# Designing an antibody Fv against a BON domain-containing protein

The target sequence, from a BON domain-containing protein of Micrococcales: MLNETYEIVIRGTLSPAVLGAFPGFDVTEVEDGFTHLVGTVPDQARLHGLLDTVASLNIELVSVNPRSPDATRTDQHQSTRREET

The starting antibody Fv: VH: DVQLQESGPSLVKPSQTLSLTCSVTGDSVTNNHNSWIRKFPGNRLEYMGFVRGSGRPRYNPSLKSRISITRDTSKNQYYLDLNSVTTEDTATYYCANNGLKYWGQGTLVTVSA VL: DIVLTQSPATLSVTPGNSVSLSCRASQSVESLLHWYQQKSHESPRLLIKYAELRESGIPSRFSGSGSGTDFTLSINSVETEDFGMYFCQQFYKQPPTFGGGTKLEIK

Structure prediction before any mutation:
Amino acid sequence: MLNETYEIVIRGTLSPAVLGAFPGFDVTEVEDGFTHLVGTVPDQARLHGLLDTVASLNIELVSVNPRSPDATRTDQHQSTRREET
Amino acid sequence: DVQLQESGPSLVKPSQTLSLTCSVTGDSVTNNHNSWIRKFPGNRLEYMGFVRGSGRPRYNPSLKSRISITRDTSKNQYYLDLNSVTTEDTATYYCANNGLKYWGQGTLVTVSA
Amino acid sequence: DIVLTQSPATLSVTPGNSVSLSCRASQSVESLLHWYQQKSHESPRLLIKYAELRESGIPSRFSGSGSGTDFTLSINSVETEDFGMYFCQQFYKQPPTFGGGTKLEIK
């Protein structure tokens, strides 16, 4: 199994006690009533355990997505200061 | 180990563009929100904005159309451009990521005629 | 923007004594408040996340408390390396904002 970085989005915010139960995850953004957490898990069993914790606490889960530097997320060259003139 | 390092000029003239680079090692710029923060004389900190791993930025409204934050995934770098600077933009500029857990050492930029 | 007001602006303490630093928000930030230490010529150092969770490697003499609008950073038995600036910062509403800081200095 390989370590993977995931983004978890929930509705609302989490208390410090709940955030302490998500080791390896930290809030990266709070936007329009949603909280984005990013972290790394060593395997799918740990990921499933975290998702079970979310469910057991009645936290509204919005999405779970792996974060990888694959081609669908490869950024276009958008540097205005990087334009060659 | 995650490390961030700012680079760029230390002196910029008024009306010019301040351009800084943050070089990241130990993690990918795609994994985190990549932020710029500045500290003015007198110890006031201002969160300038960030660029998501996707390349989508979010800026402090106080900087509106003057600011651009971009990144280059192949170089594992992200950038600050601040246009039309004045002496009020003199500050120590920091790059930081991962919820402001990791910080660069900071670079003093002086805006002076 | 959410204004964070830190008090006192300067706090003089003899090493070995305990202190509390206040951060008050202009509106609720729930628990999305962090505390940073910054010594002269250094970058800020994250101390406390989410009002009360100590960052890895931070000595146990540092603790945080509060929620909503009123937050406290406590330093039990201040040591000489603790002198410097302390900032609170909220992540609850864009843009993130910092307090004006408290300078902790030797009495």

H: and L: mark the antibody's heavy and light chains, each numbered sequentially; unprefixed residues belong to the target. The starting site spans an acidic strand from Asp26 to Glu31, a hydrophobic helical patch at Pro16 and Leu19, and the loop residue Thr13. All structures and binding outcomes here are computed predictions, not measurements.

## Variant 1

Problem: How does H:Gly53Lys + L:Leu32Gln + L:Tyr50Ser, in CDRs H2, L1 and L2, compare with the start?

Solution: It ranks far worse, with no reliable pose. H:Gly53 has no steady contact and L:Leu32 meets Val30, while L:Tyr50 covers Pro16, Leu19 and Val27 and hydrogen-bonds to Asp26 and the Val27 backbone. Serine cannot span these, a plausible but unisolated cause.

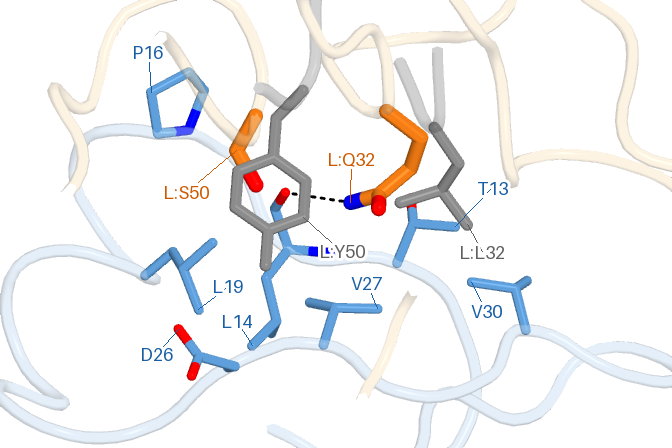
L:Tyr50Ser and L:Leu32Gln near Pro16, Asp26 and Val30, with old side chains gray, new ones orange and target residues blue. Throughout, dashed lines are the polar contacts of just the one model drawn; the text counts only contacts that most of the models share.

## Variant 2

Problem: What about H:His33Lys + H:Gly99Trp, in CDRs H1 and H3?

Solution: The pair ranks far lower and cannot be placed confidently. H:His33 rests against Thr28 and hydrogen-bonds to Glu29, whereas H:Gly99 has no steady partner. Lysine may fit less well, or tryptophan may crowd the strand.

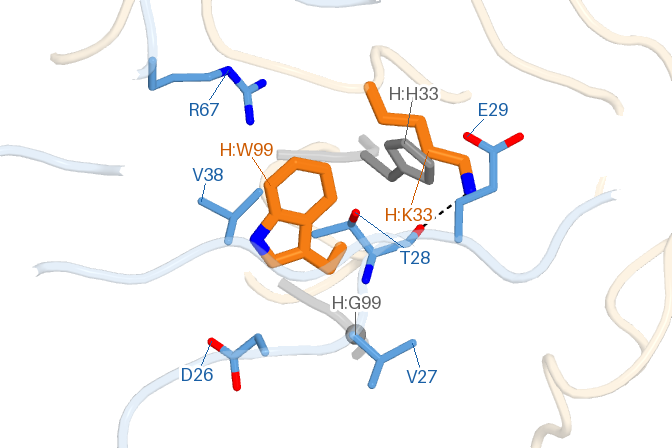
H:His33Lys and H:Gly99Trp near Asp26, Thr28 and Glu29.

## Variant 3

Problem: How does L:Phe91Leu + L:Tyr92Leu fare in CDR-L3?

Solution: It ranks better and becomes the running best. L:Phe91 only grazes Val27 and Val30, but L:Leu91 nestles against Val27. L:Leu92, like the tyrosine, skims Thr13 and Val30, and L:Leu32 trades Val30 for Thr13. Branched side chains may fit these valines better than flat rings.

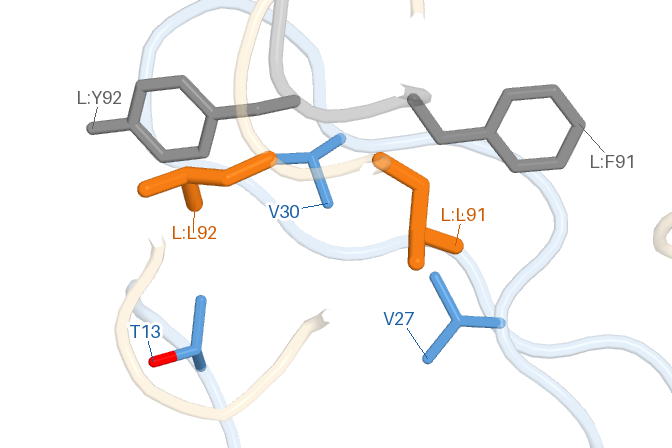
L:Phe91Leu and L:Tyr92Leu beside Thr13, Val27 and Val30.

## Variant 4

Problem: What does the framework change L:Lys49Arg do?

Solution: It ranks worse. Arginine keeps the salt bridge to Asp26 and also lies against it, while a shifted pose gives H:His33 further contacts with Thr28 and Glu29. These gains leave the decline unexplained.

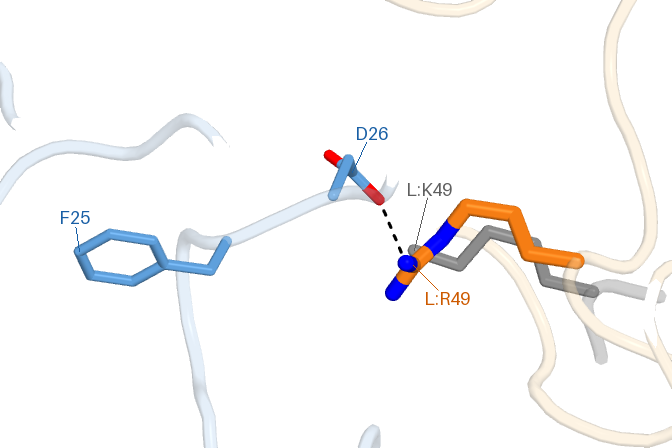
L:Lys49Arg beside Phe25 and Asp26.

## Variant 5

Problem: Where does H:Ser28Val + H:Thr30Leu + L:Tyr50Leu, in CDRs H1 and L2, land?

Solution: It ranks far worse, and its pose is uncertain. H:Ser28 has no steady contact, and H:Thr30 touches Pro69. Leucine at L:50 stays hydrophobic but cannot make tyrosine's hydrogen bonds to Asp26 and Val27, which may matter most.

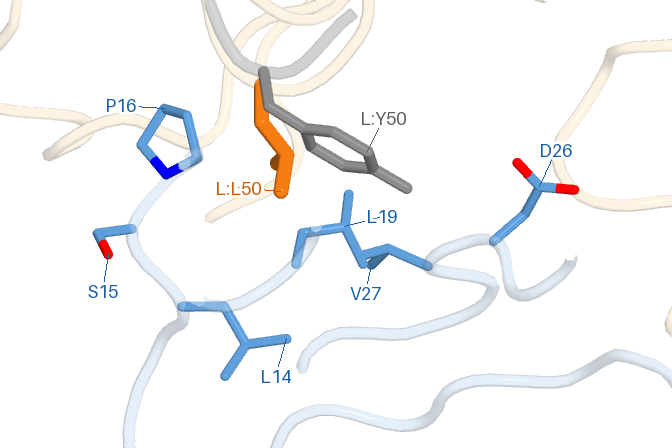
L:Tyr50Leu near Leu19, Asp26 and Val27.

## Variant 6

Problem: What follows from H:Phe50Leu in CDR-H2?

Solution: The ranking is about the same, so the change is not kept. Phenylalanine brushes Glu29, and leucine has no steady contact. The pose moves, and new H:His33 and L:Gln94 contacts along the strand may compensate.

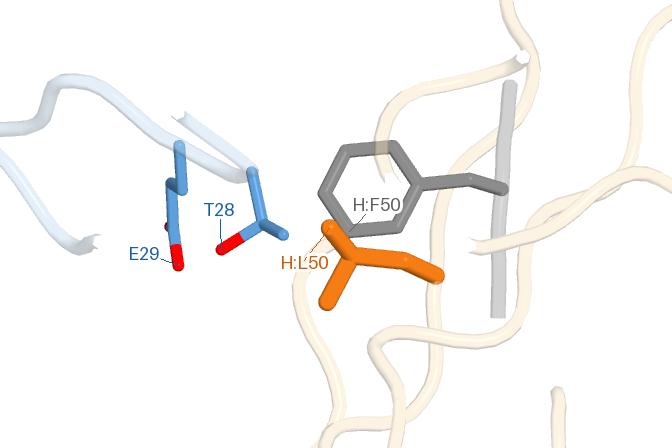
H:Phe50Leu near Thr28 and Glu29.

## Variant 7

Problem: How does H:Arg58His, also in CDR-H2, compare?

Solution: It ranks far lower, without a dependable pose. Arginine forms a salt bridge with Glu29 and leans on Glu31. Histidine is shorter and mostly uncharged, suggesting that this acidic pair needs a long, positive partner.

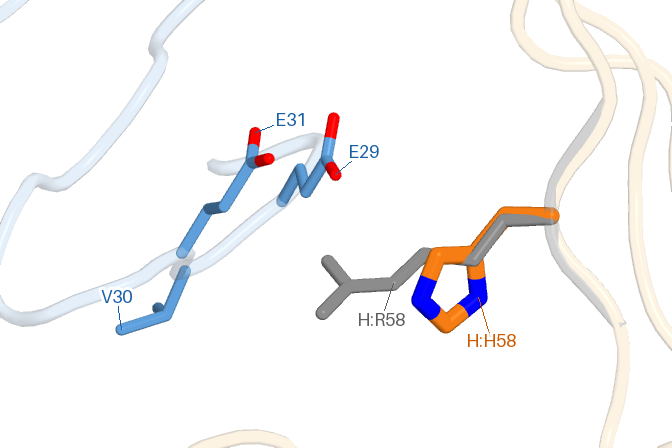
H:Arg58His, laid onto the earlier design's pose, near Glu29 and Glu31.

## Variant 8

Problem: What happens with H:Val29Ile in CDR-H1?

Solution: This variant ranks higher and is carried forward. Neither side chain steadily touches the target, and the shifted pose loses the H:His33 hydrogen bond to Glu29 and the L:Leu32 contact with Thr13. The contacts offer no explanation; isoleucine might support the loop from within.

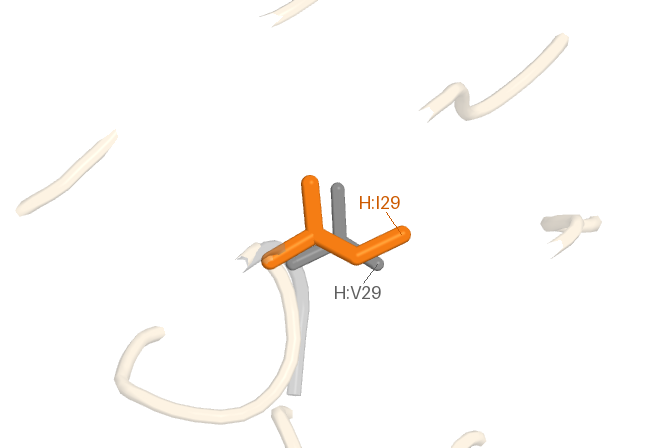
H:Val29Ile, with no target residue close enough to draw.

## Variant 9

Problem: How does H:Gly53Phe + H:Arg58Lys + L:Gln94Asn, in CDRs H2 and L3, perform?

Solution: It ranks better, giving a new running best. Where glycine had no steady contact, H:Phe53 lies against Thr5, Glu7, Val38 and Arg67. H:Lys58 pairs with both Glu29 and Glu31, where arginine reached only Glu29. L:Asn94 gives up faint contacts with Glu29 and Val30.

As the pose shifts, H:Asn31 gains a hydrogen bond to Thr5, while L:Tyr50 leaves Pro16 and L:Leu91 leaves Val27. Added burial and charge pairing could both help, but neither is isolated.

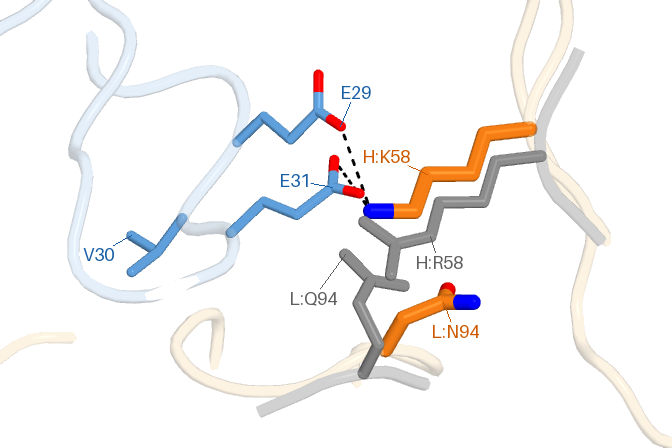
H:Arg58Lys and L:Gln94Asn near Glu29, Val30 and Glu31.

## Variant 10

Problem: What comes of L:Glu52Leu + L:Leu53Phe in CDR-L2?

Solution: The pair ranks lower. Both positions still touch Pro16, and L:53 keeps Leu19, but the pose moves and H:Asn31 loses its bond to Thr5. Extra hydrophobic bulk finds no new partner and may displace the antibody.

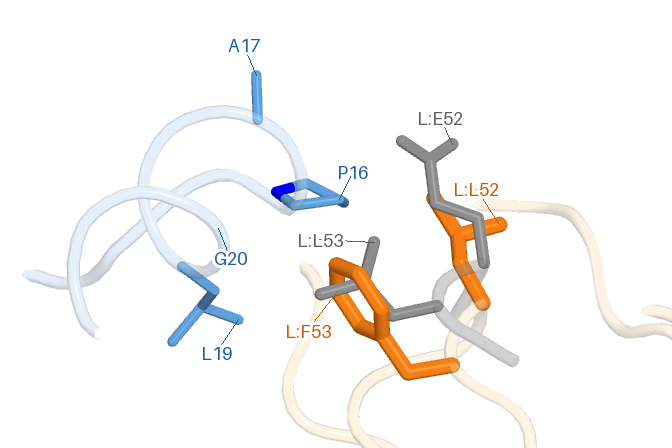
L:Glu52Leu and L:Leu53Phe beside Pro16 and Leu19.

## Variant 11

Problem: How about H:Thr30Glu + L:Leu92Met, in CDRs H1 and L3?

Solution: It ranks about level and is set aside. H:Glu30 rests against Arg67, which threonine only grazed, but forms no salt bridge. L:Met92 keeps Val30 and adds Thr13. Longer reach brings no evident benefit.

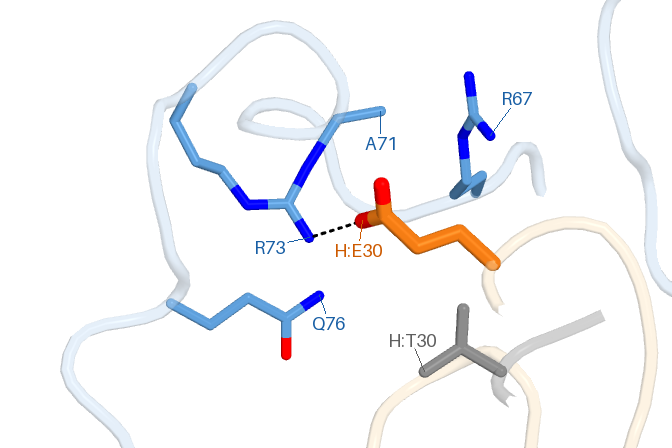
H:Thr30Glu near Arg67 and Arg73.

## Variant 12

Problem: Where does H:Phe50Thr + L:Ser31Ala + L:Tyr50Leu, in CDRs H2, L1 and L2, rank?

Solution: Far lower, with no trustworthy placement. H:Phe50 skims Thr28 and Glu29, and L:Ser31 meets Pro16. Losing L:Tyr50 and its hydrogen bonds is the feature shared with variants 1 and 5, making it the main suspect.

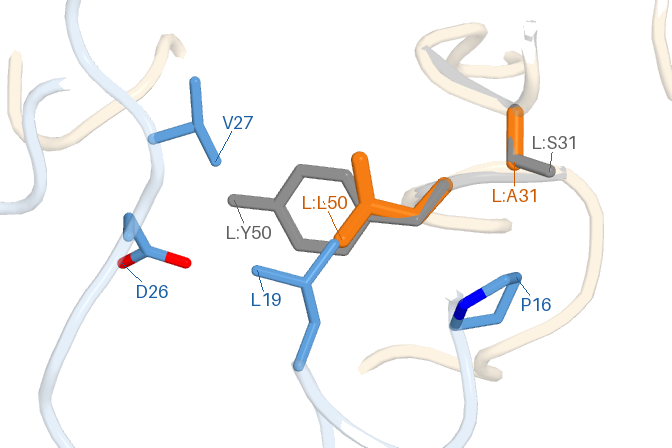
L:Tyr50Leu and L:Ser31Ala, laid onto the earlier design's pose, near Pro16, Asp26 and Val27.

## Variant 13

Problem: What does H:Gly99Ala do in CDR-H3?

Solution: The ranking hardly moves, and glycine stays. The new methyl group reaches Asp26, and L:Leu91 regains Val27 in a shifted pose. A small side chain seems to fit without helping on its own.

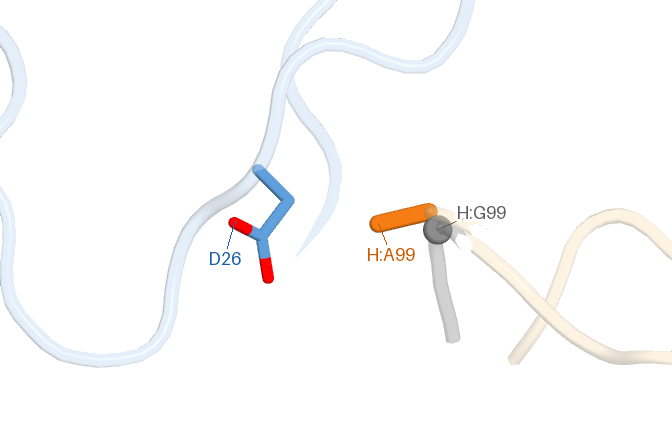
H:Gly99Ala beside Asp26.

## Variant 14

Problem: How does L:Glu52Arg + L:Leu53Tyr fare in CDR-L2?

Solution: It ranks far worse. L:Arg52 keeps Pro16, but L:Tyr53 loses Leu19 and only brushes Pro16. Again the pose shifts and the H:Asn31 bond to Thr5 disappears. The helix may favor leucine over a ring, though the charge reversal could also contribute.

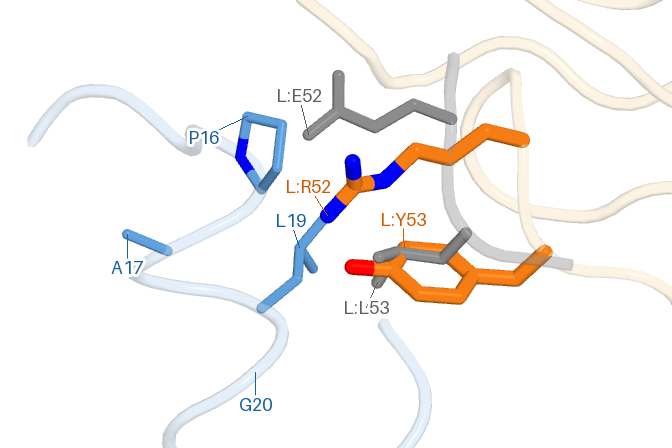
L:Glu52Arg and L:Leu53Tyr near Pro16 and Leu19.

## Variant 15

Problem: What results from H:Phe50Asp + H:Arg52Lys + L:Ser31Asp, in CDRs H2 and L1?

Solution: The variant ranks far lower, and no pose is convincing. Aspartates replace residues near Glu29 and Pro16, inviting repulsion at the former and a buried charge at the latter. Lysine might also fail to reproduce the H:Arg52 salt bridge to Glu29.

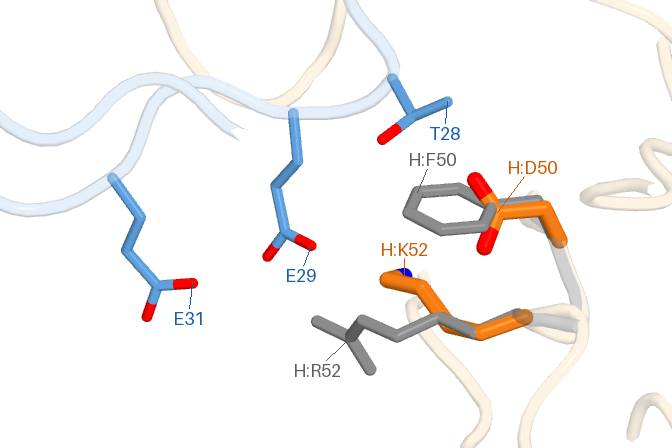
H:Arg52Lys and H:Phe50Asp, laid onto the earlier design's pose, near Thr28, Glu29 and Glu31.

## Variant 16

Problem: How does H:Asn32His + H:Arg56Ser + H:Gly99Ala, across the heavy-chain CDRs, compare?

Solution: It ranks higher and takes over as the running best. H:32 swaps light contact with Thr28 and Val38 for light contact with Thr40, H:56 still has no steady partner, and H:Ala99 meets Asp26. In the shifted pose, H:Asn31 adds a backbone hydrogen bond to Thr5, L:Tyr50 regains Pro16 and L:Leu91 regains Val27. Alanine alone made little difference, so the other changes probably contribute, perhaps indirectly.

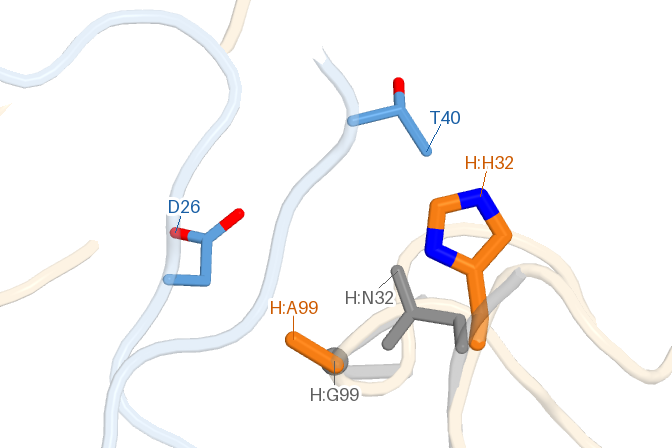
H:Asn32His and H:Gly99Ala near Thr40 and Asp26, with the old binder laid onto the new pose.

## Variant 17

Problem: What happens when L:Leu91Phe + L:Leu92Tyr restores the original residues in CDR-L3?

Solution: The design ranks worse. L:Phe91 meets Thr28 instead of Val27, L:Tyr92 loosens the contact with Val30 and skims Thr13, and H:Asn31 loses its backbone bond to Thr5. As in variant 3, the leucine pair appears to suit the valines better.

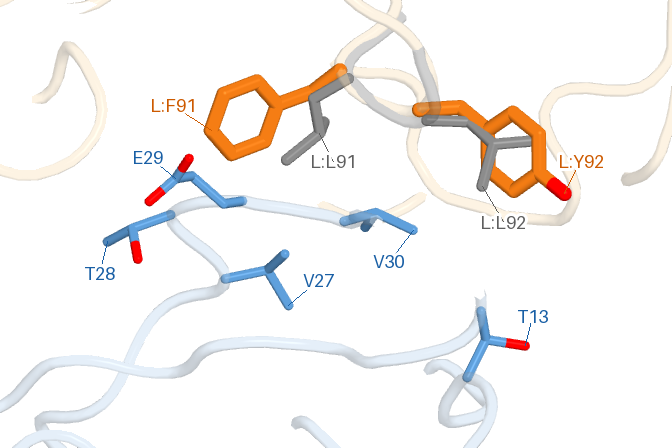
L:Leu91Phe and L:Leu92Tyr near Val27, Thr28 and Val30.

## Variant 18

Problem: How does H:Thr30Lys + H:Arg52Pro + L:Leu92Phe, in CDRs H1, H2 and L3, perform?

Solution: It ranks far worse. H:Lys30 forfeits threonine's hydrogen bond and brings a like charge near Arg67, H:Pro52 loses the Glu29 salt bridge, and L:Phe92 only grazes Val30. The pose moves, H:Asn31 loses bonds to the Thr5 backbone contact site and Arg67, and H:Lys58 settles against Glu29 as H:Phe50 leaves it. Any of the changes could be responsible.

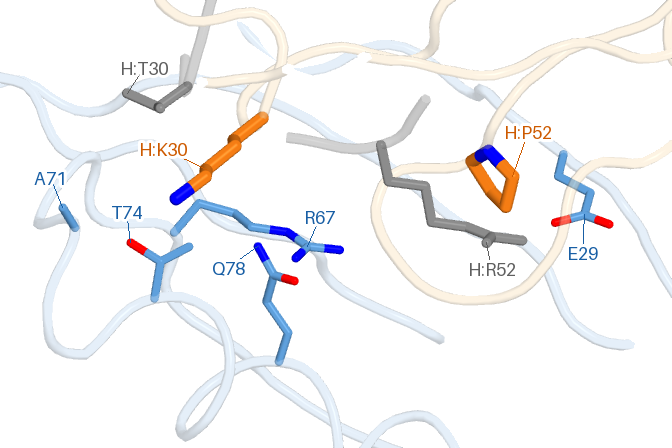
H:Thr30Lys and H:Arg52Pro near Arg67 and Glu29.

## The resulting design

The overall best is variant 16, which also carries the changes of variants 3, 8 and 9. It ranks far better than the start, with a confidently predicted interface.

Its sequence: VH: DVQLQESGPSLVKPSQTLSLTCSVTGDSITNHHNSWIRKFPGNRLEYMGFVRFSGSPKYNPSLKSRISITRDTSKNQYYLDLNSVTTEDTATYYCANNALKYWGQGTLVTVSA VL: DIVLTQSPATLSVTPGNSVSLSCRASQSVESLLHWYQQKSHESPRLLIKYAELRESGIPSRFSGSGSGTDFTLSINSVETEDFGMYFCQQLLKNPPTFGGGTKLEIK

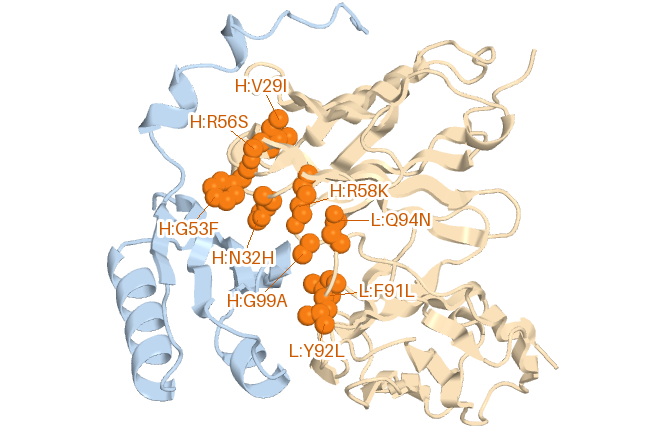
The whole final complex, target pale blue and binder pale orange, with side chains that differ from the start as orange spheres.

## What the predictions favor

Along the acidic strand, the predictions favor long, positive side chains: H:Arg52 and H:Lys58 for Glu29 and Glu31, and L:Lys49 for Asp26. L:Tyr50 links strand and helix through its ring and hydrogen bonds, although it was never changed alone. Leucines at L:53, L:91 and L:92 suit the hydrophobic Pro16, Leu19, Val27 and Val30. H:Phe53 covers the surface around Thr5 and Val38, flanked by hydrogen bonds from H:Thr30 and H:Asn31.

The clearest changes to avoid are histidine at H:58 and arginine at L:49. Combined changes also argue against removing L:Tyr50 or H:Arg52, putting rings in place of those leucines, adding acid near Glu29, or crowding H:99.